Fitting a minibinder to an AraC family regulator

How can a small helical protein cover a surface that is greasy in some places and charged in others? It must bury aromatic rings, methionines and prolines while leaving glutamates and backbone carbonyls with partners or access to water. That is the problem posed by this site on an AraC family transcriptional regulator from Burkholderiales.

The target sequence, possibly a single domain, is: MEPRFVDRAPLQVTGMKIITKPMSPEIPQLWPRFVSRIEEIDAILEPEVSYGVMEMLSGEPGGLSYLAAVSVAHAKLPLPEGMTSEEIPGGPYAVFEFPLADVGSAFGYIFETWLPASDYVQAASPIFERYNEKFDPTSPSSLVEAYIPIRPRSSVA

The starting binder, 65 residues long, is: NYLYLLGESALALASAREYYRIFRRGGGRPLTEEEIERLVEEFPEEYREIAREIFEEMRRLLAER

Computed backbone of the complex, before any changes:
């Protein structure tokens, strides 16, 4: 599996965030709560696209921030109750596409095989998934996109 | 170390959006248990239990509105 490399502009997103742990069932449980409330969000840029935005929390071992969100032109205040708005940083990303059936093994490959062998390291920006209108949950061959923020590995001569 | 549940998150999102799309197309009418089971049957067997859980949760959440 070889990634595409893209340089993204910063992107504003609005959604619902939970603080949890990797592999927590709270993450899939968040999605129905968020989806049922998407219409409350103003200025949606990509009505058929959703983002899952992940960050490891500093100072909390095993802690994870997960944000279920949509892109917006701007964060129109006040936000709906229980929602937040964040900016996904611009910059270079490695983009991996893989079938839904392979999602678990794909992330293992990305972080345990591809990234260590690459000319890159993970940048300090969030990792995110992007789900577009073509995603079909009844087809295991439907493609999921994972965006890995990257920066050049330090040169050692 | 990242998100072994990402497959379940993708499935949860997509199932929730599918329910919402059908719900909106139907003018806000909740889906019946029979309709939910027909949708679930379209999923690969390994995904059916999760899809059912998401459809039922969407029905509950949207009924509160």
């Amino acid at each position: 599996m070889e990634p595409r490399f893209v340089d993204r502009a910063p992107l504003q997103v609005t959604g619902m965030k939970i603080i949890t742990k990797p592999m927590s069932p709270e993450i899939p449980q968040l999605w129905p709560r968020f989806v049922s409330r998407i219409e409350e969000i103003d200025a949606i840029l990509e009505p058929e696209v959703s983002y899952g935005v992940m960050e490891m929390l500093s100072g909390e071992p095993g802690g994870l921030s997960y944000l279920a969100a949509v892109s917006v032109a701007h964060a129109k205040l006040p936000l709906p109750e229980g929602m937040t708005s964040e900016e996904i940083p611009g910059g270079p990303y490695a983009v991996f596409e893989f079938p839904l059936a392979d999602v678990g093994s794909a992330f293992g490959y990305i972080f345990e095989t591809w990234l260590p062998a690459s000319d890159y390291v993970q940048a300090a920006s969030p990792i995110f998934e992007r789900y577009n209108e073509k995603f079909d949950p009844t087809s295991p061959s439907s493609l999921v996109e994972a965006y890995i923020p990257i920066r050049p590995r330090s040169s050692v001569a | 170390n990242y998100l072994y549940l990402l497959g379940e998150s993708a499935l949860a999102l997509a199932s929730a959006r599918e329910y919402y799309r059908i719900f909106r197309r139907g003018g806000g009418r909740p889906l019946t248990e029979e309709e939910i089971e027909r949708l679930v049957e379209e999923f690969p067997e390994e995904y059916r239990e999760i899809a059912r859980e998401i459809f039922e949760e969407m029905r509950r959440l949207l009924a509160e509105r």

All structures and binding outcomes here are computed, and none has experimental support. At the start, the binder's first helix runs from target F107 past W31 and Y131 to E39, while its third helix lies against target P32 and S36. Each variant is made from the best design so far, the incumbent, and compared with it. Every edit is to the binder.

1. Do R24Y and Y47F compromise predicted binding? Yes, severely, and the starting design remains the incumbent. R24, in the first helix, forms a salt bridge with target E39, which an uncharged tyrosine cannot reproduce. Y47, in the third helix, rests on target L100, while phenylalanine finds no steady partner. Either loss could matter.

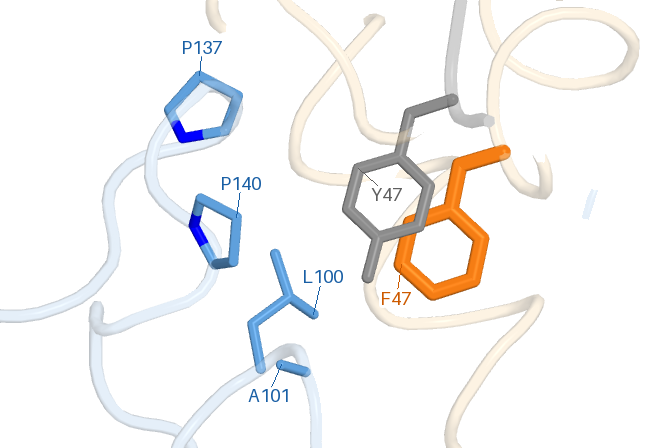
Y47F near target L100, A101, P137 and P140, with the old side chain gray, the new one orange and target residues blue. Here and below, any dashes link polar atoms that lie close in one sampled model; the discussion ignores those that don't recur across predictions.

2. Would you expect the binder to attach better after R24A and P44V? No, it is predicted to attach far less well. Alanine cannot keep the salt bridge to target E39, and valine replaces a rigid loop proline that lies against target T138 and P140. The variant has no reliable modelled placement, so its contacts cannot be read.

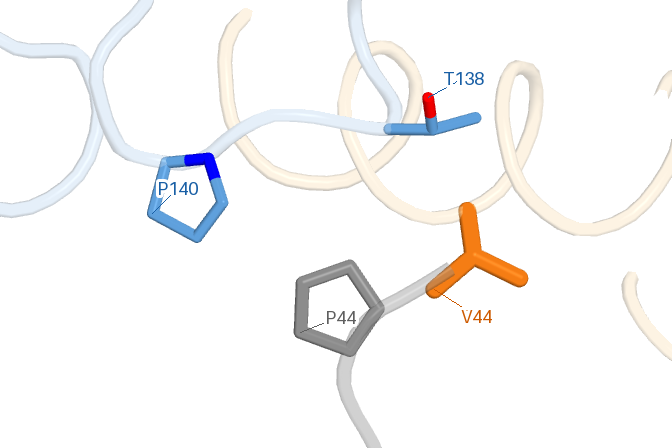
P44V, overlaid on the incumbent's pose, near target T138 and P140.

3. What is the predicted effect of L3W and A16S on binding? Positive, and both edits are carried forward. Near the start of the first helix, L3 only grazes target P22 and M23, whereas tryptophan settles against target G104, F107 and F111. S16 keeps alanine's contact with target V35 but loses P32. Burying the broad indole ring is a plausible benefit, though the edits are not separated.

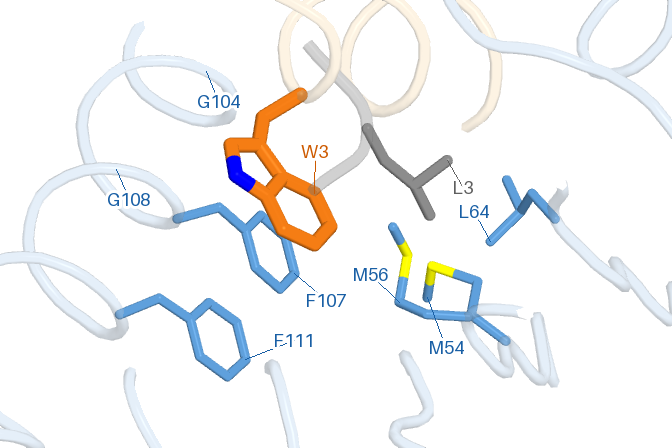
L3W among target M54, M56, G104, F107 and F111.

4. Do L5T, L13F and A14G give better predicted affinity than the incumbent has? Yes, and all three stay. T5 keeps target M23 while giving up S24. In the middle of the first helix, F13 retains leucine's contacts with target W31, S50 and Y131 and adds F135, from which G14 largely withdraws. Perhaps removing the methyl at 14 makes room for a ring that suits these aromatic neighbors.

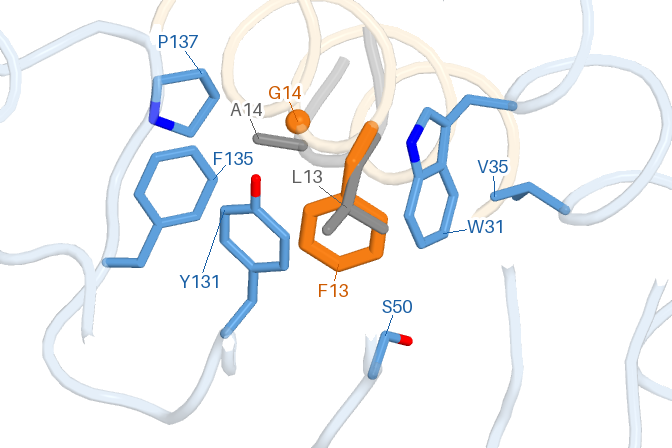
L13F and A14G beside target W31, S50, Y131, F135 and P137.

5. Is modelled binding compromised by Y4N and F43Y? No, it improves, and this becomes the incumbent. Y4 lies against target I27, while the smaller asparagine merely brushes target G104. In the loop, Y43 covers target P137 and T138 just as phenylalanine does. Binder L11 now reaches target P137, but with contacts also lost elsewhere, the gain has no clear explanation.

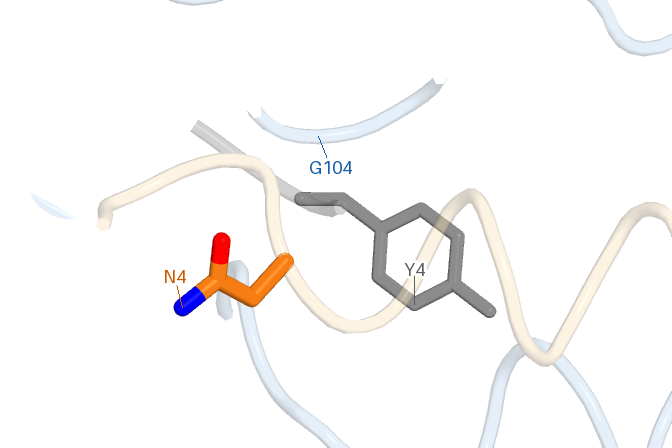
Y4N near target G104, with the earlier binder overlaid on the variant's pose.

6. Could you say whether the binder attaches better after S15M and R21H? No, it is predicted to attach about as before, so the incumbent stays. Methionine, like serine, hardly reaches target P137. Histidine, shorter than arginine and usually uncharged, loses the salt bridge to target E48, which suggests that this ion pair is dispensable.

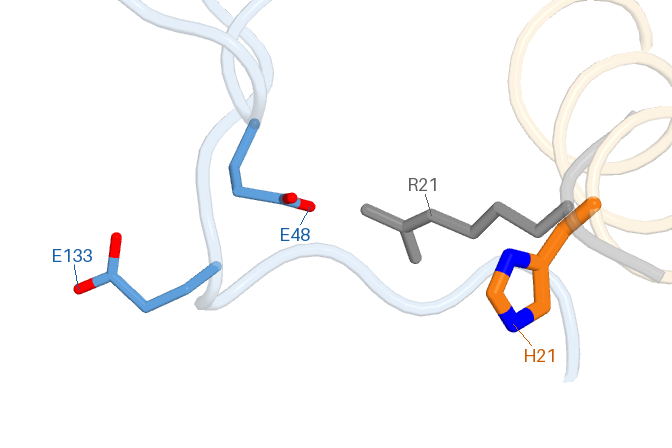
R21H near target E48 and E133.

7. What do N1Q and E42N do to predicted binding? Nothing appreciable, and neither is kept. N1 donates a hydrogen bond to the backbone of target G104, whereas glutamine only skims target M23. Position 42, in the second helix, stays at the fringe of target T138. A hydrogen bond at a flexible chain end may be worth little when water can replace it.

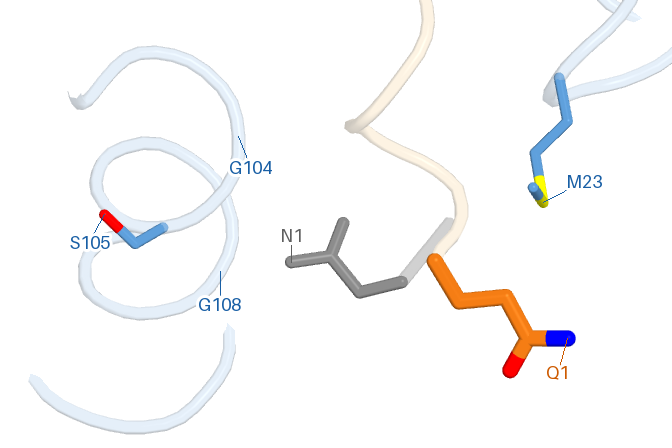
N1Q near target M23, G104, S105 and G108.

8. Do L62T and R65H bring better computed affinity? No, it is about equal, and the incumbent stands. L62 leans on target S36, while the terminal R65 bonds to that residue's backbone and pairs with target E39. Neither replacement holds a steady contact. Binder R24 now lies against E39 and may partly compensate.

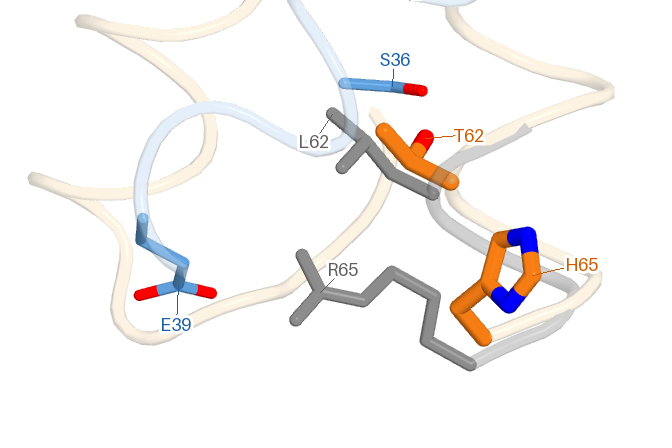
L62T and R65H near target S36 and E39.

9. Do W3F and G14A compromise predicted binding? Yes, and both are discarded. Phenylalanine keeps target M56, F107 and F111 but misses G104 and I127, which tryptophan reaches. A14 regains target F135 and P137, while binder F13 loses F135. That exchange fits the idea that 13 and 14 compete for space, although the smaller ring at 3 may also contribute.

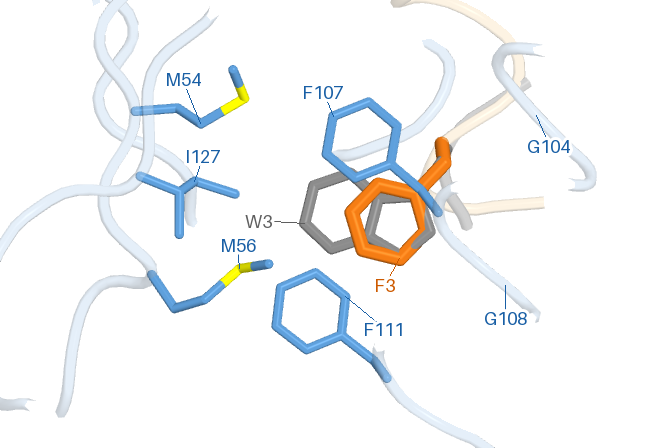
W3F among target M56, G104, F107, F111 and I127.

10. Should the binder attach better with A10F and Y43M? No, it is predicted to attach far less well. A10, in the first helix, touches target Y131, and phenylalanine adds target L100, V103 and F135. M43 keeps tyrosine's partners, target P137 and T138. Yet binder L11 loses target P137 and binder Y47 loses L100, so the new ring may be wedging its neighbors away. More contact at one position need not improve the whole fit.

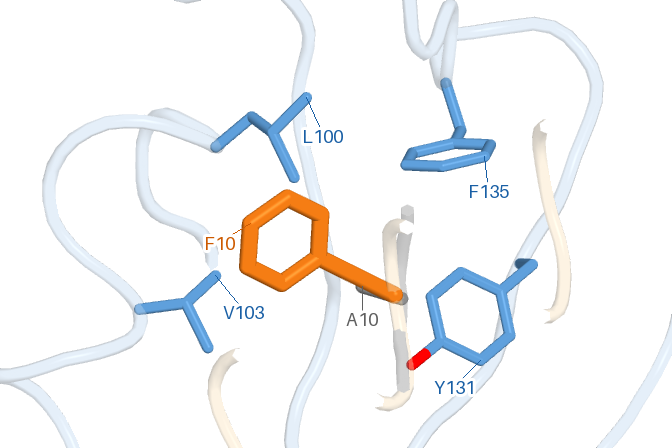
A10F among target L100, V103, Y131 and F135.

11. How do Y47F and L61Y affect modelled binding? Negatively, so neither stays. F47 holds target L100 but loses P140. Further along the third helix, leucine spans target P32, R33 and S36, whereas tyrosine touches only R33. Binder S16 and I54 also lose target P32, suggesting a looser fit along that target helix.

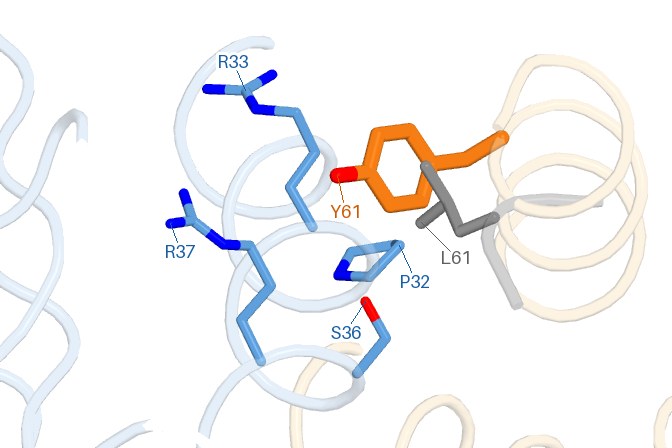
L61Y beside target P32, R33, S36 and R37.

12. Do W3D, S9A and Y47D give better predicted affinity? No, it is about equal, and the incumbent is retained. Aspartate at 3 abandons tryptophan's hydrophobic patch and touches target M23. A9 lies on target P28 as serine does, and D47 loses target L100 and P140. The contacts do not explain why shedding both rings costs so little, and the result warns against calling either essential.

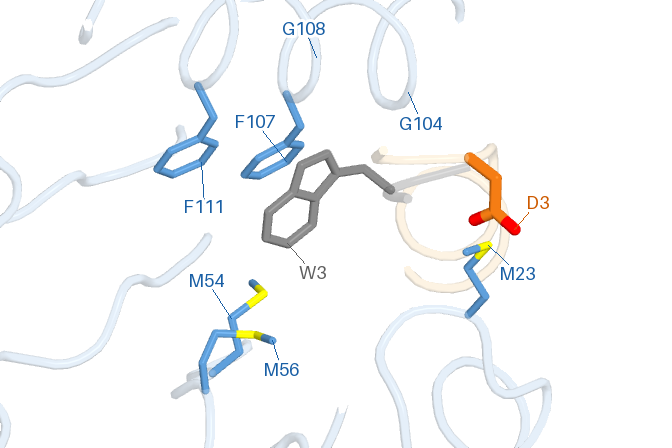
W3D near target M23, M56, F107 and F111.

13. Is predicted binding compromised by W3I and R17E? Yes, and the incumbent stays. Isoleucine leaves the patch around target F107 and only grazes M23, G104 and E112. R17, in the first helix, donates hydrogen bonds to the backbone of target E48, N132 and F135, while glutamate just brushes V35. A carboxylate cannot donate to carbonyls, and since a variant lacking W3 holds its own, R17E is the likelier cause.

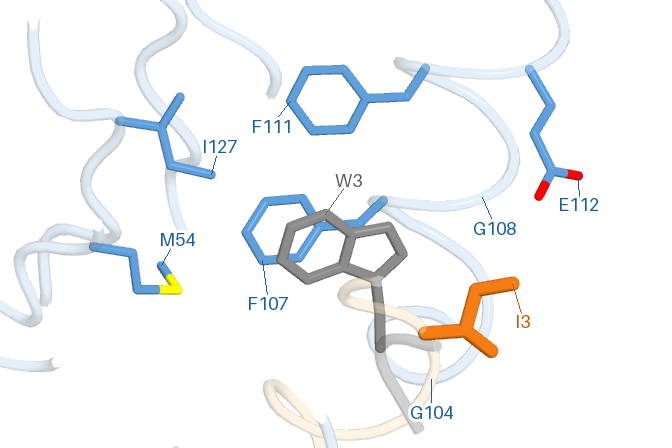
W3I near target G104, F107, F111 and E112.

14. Would you say the binder attaches better after A12S and S16M? No, it is predicted to attach far less well, and no trustworthy pose emerges. In the incumbent, A12 sits against target P28, and S16 against target P32 and V35. Where helices approach this closely, methionine may be too long, and serine at 12 may bury an unsatisfied hydroxyl.

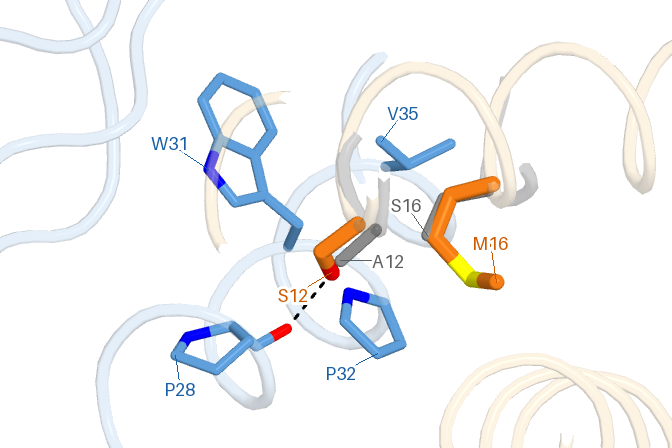
A12S and S16M beside target P28, W31, P32 and V35.

15. What is the expected effect of L6V and R65F on binding? Negative, and both are dropped. L6 reaches target M54 and F107, while the shorter valine keeps F107 and trades M54 for V103. F65 loses arginine's bonds to target S36 and E39. Histidine loses those too without evident cost, so suspicion falls on valine, which also favors helices less than leucine does.

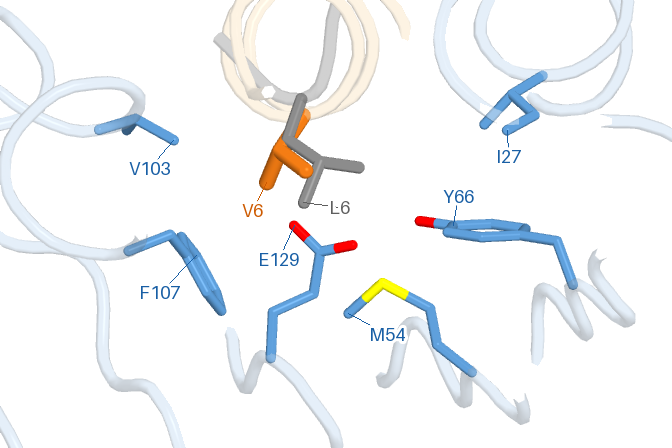
L6V among target M54, Y66, V103 and F107.

16. Do R17V and Y43Q yield better computed affinity? No, it is poorer, and the incumbent remains. Valine touches target V35 but cannot supply arginine's hydrogen bonds to the target backbone. Glutamine keeps target T138 but loses P137, a proline well suited to lying against an aromatic face. Both losses are plausible causes.

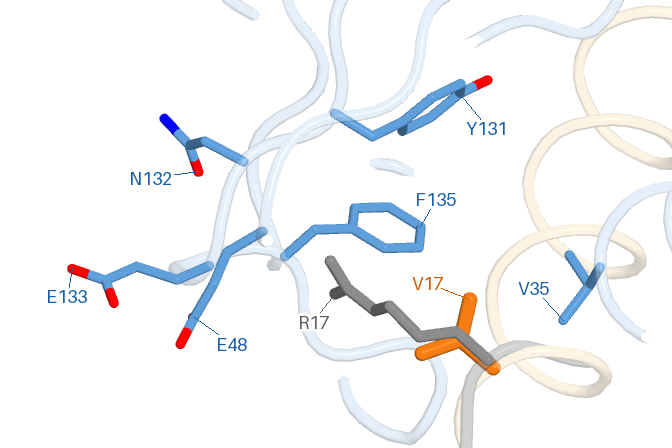
R17V near target V35, E48, N132 and F135.

17. Do Y20N and R65K compromise modelled binding? No, the variant roughly matches the incumbent, which stays. Asparagine keeps target V35 but loses tyrosine's contact with S36 and hydrogen bond to E39. Lysine retains the positive charge yet only skims target S36 and E39. Once again binder R24 comes to lie against E39, possibly covering the loss.

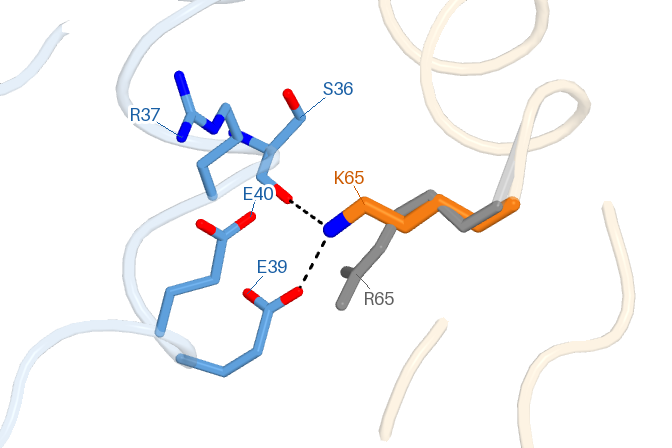
R65K near target S36, R37, E39 and E40.

18. Is the binder expected to attach better after G14W, S16L and E46L? No, far less well, and the model cannot place it with confidence. In the incumbent, G14 lies just off target F135 and P137, S16 fits against target P32 and V35, and E46 has no steady target partner. Crowding at 14 or 16 is a reasonable inference, though no edit is isolated.

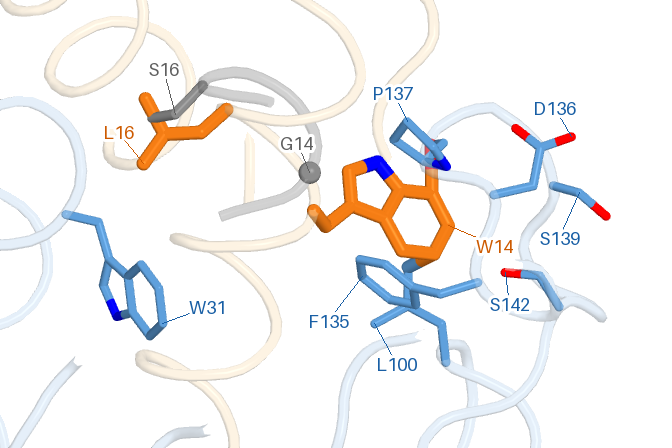
G14W and S16L near target W31, F135 and P137.

The best design overall is variant 5, which carries L3W, Y4N, L5T, L13F, A14G, A16S and F43Y. It has a confidently modelled interface and is predicted to bind far better than the start.

Its sequence is: NYWNTLGESALAFGSSREYYRIFRRGGGRPLTEEEIERLVEEYPEEYREIAREIFEEMRRLLAER

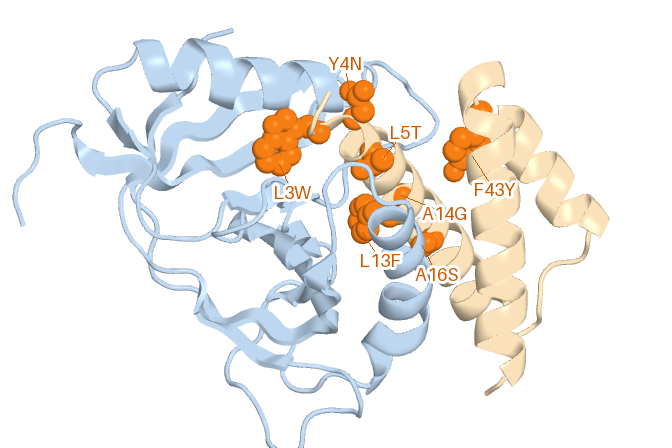
The final complex, with the target pale blue, the binder pale orange and side chains that differ from the start as orange spheres.

So what does this target want? Because the edits come in groups, the answer rests on inference. The predictions favor a first helix that carries the interface with large and small side chains interleaved: leucine at 6 against target M54 and F107, phenylalanine at 13 among target W31, Y131 and F135, and small residues at 10, 12, 14 and 16. They favor arginine at 17 to bond with the target backbone, and retaining R24 near target E39. Tryptophan at 3 suits the patch around target F107 and F111, though it is not indispensable.

Beyond that helix, the predictions favor an aromatic ring at 43 and proline at 44 against the target loop from P137 to P140, and leucine at 61 against target P32. The polar contacts of binder positions 1, 20, 21 and 65 appear more negotiable. The changes to avoid are removing either arginine at 17 or 24 and adding bulk at 10, 14 or 16, where the binder lies close to the target.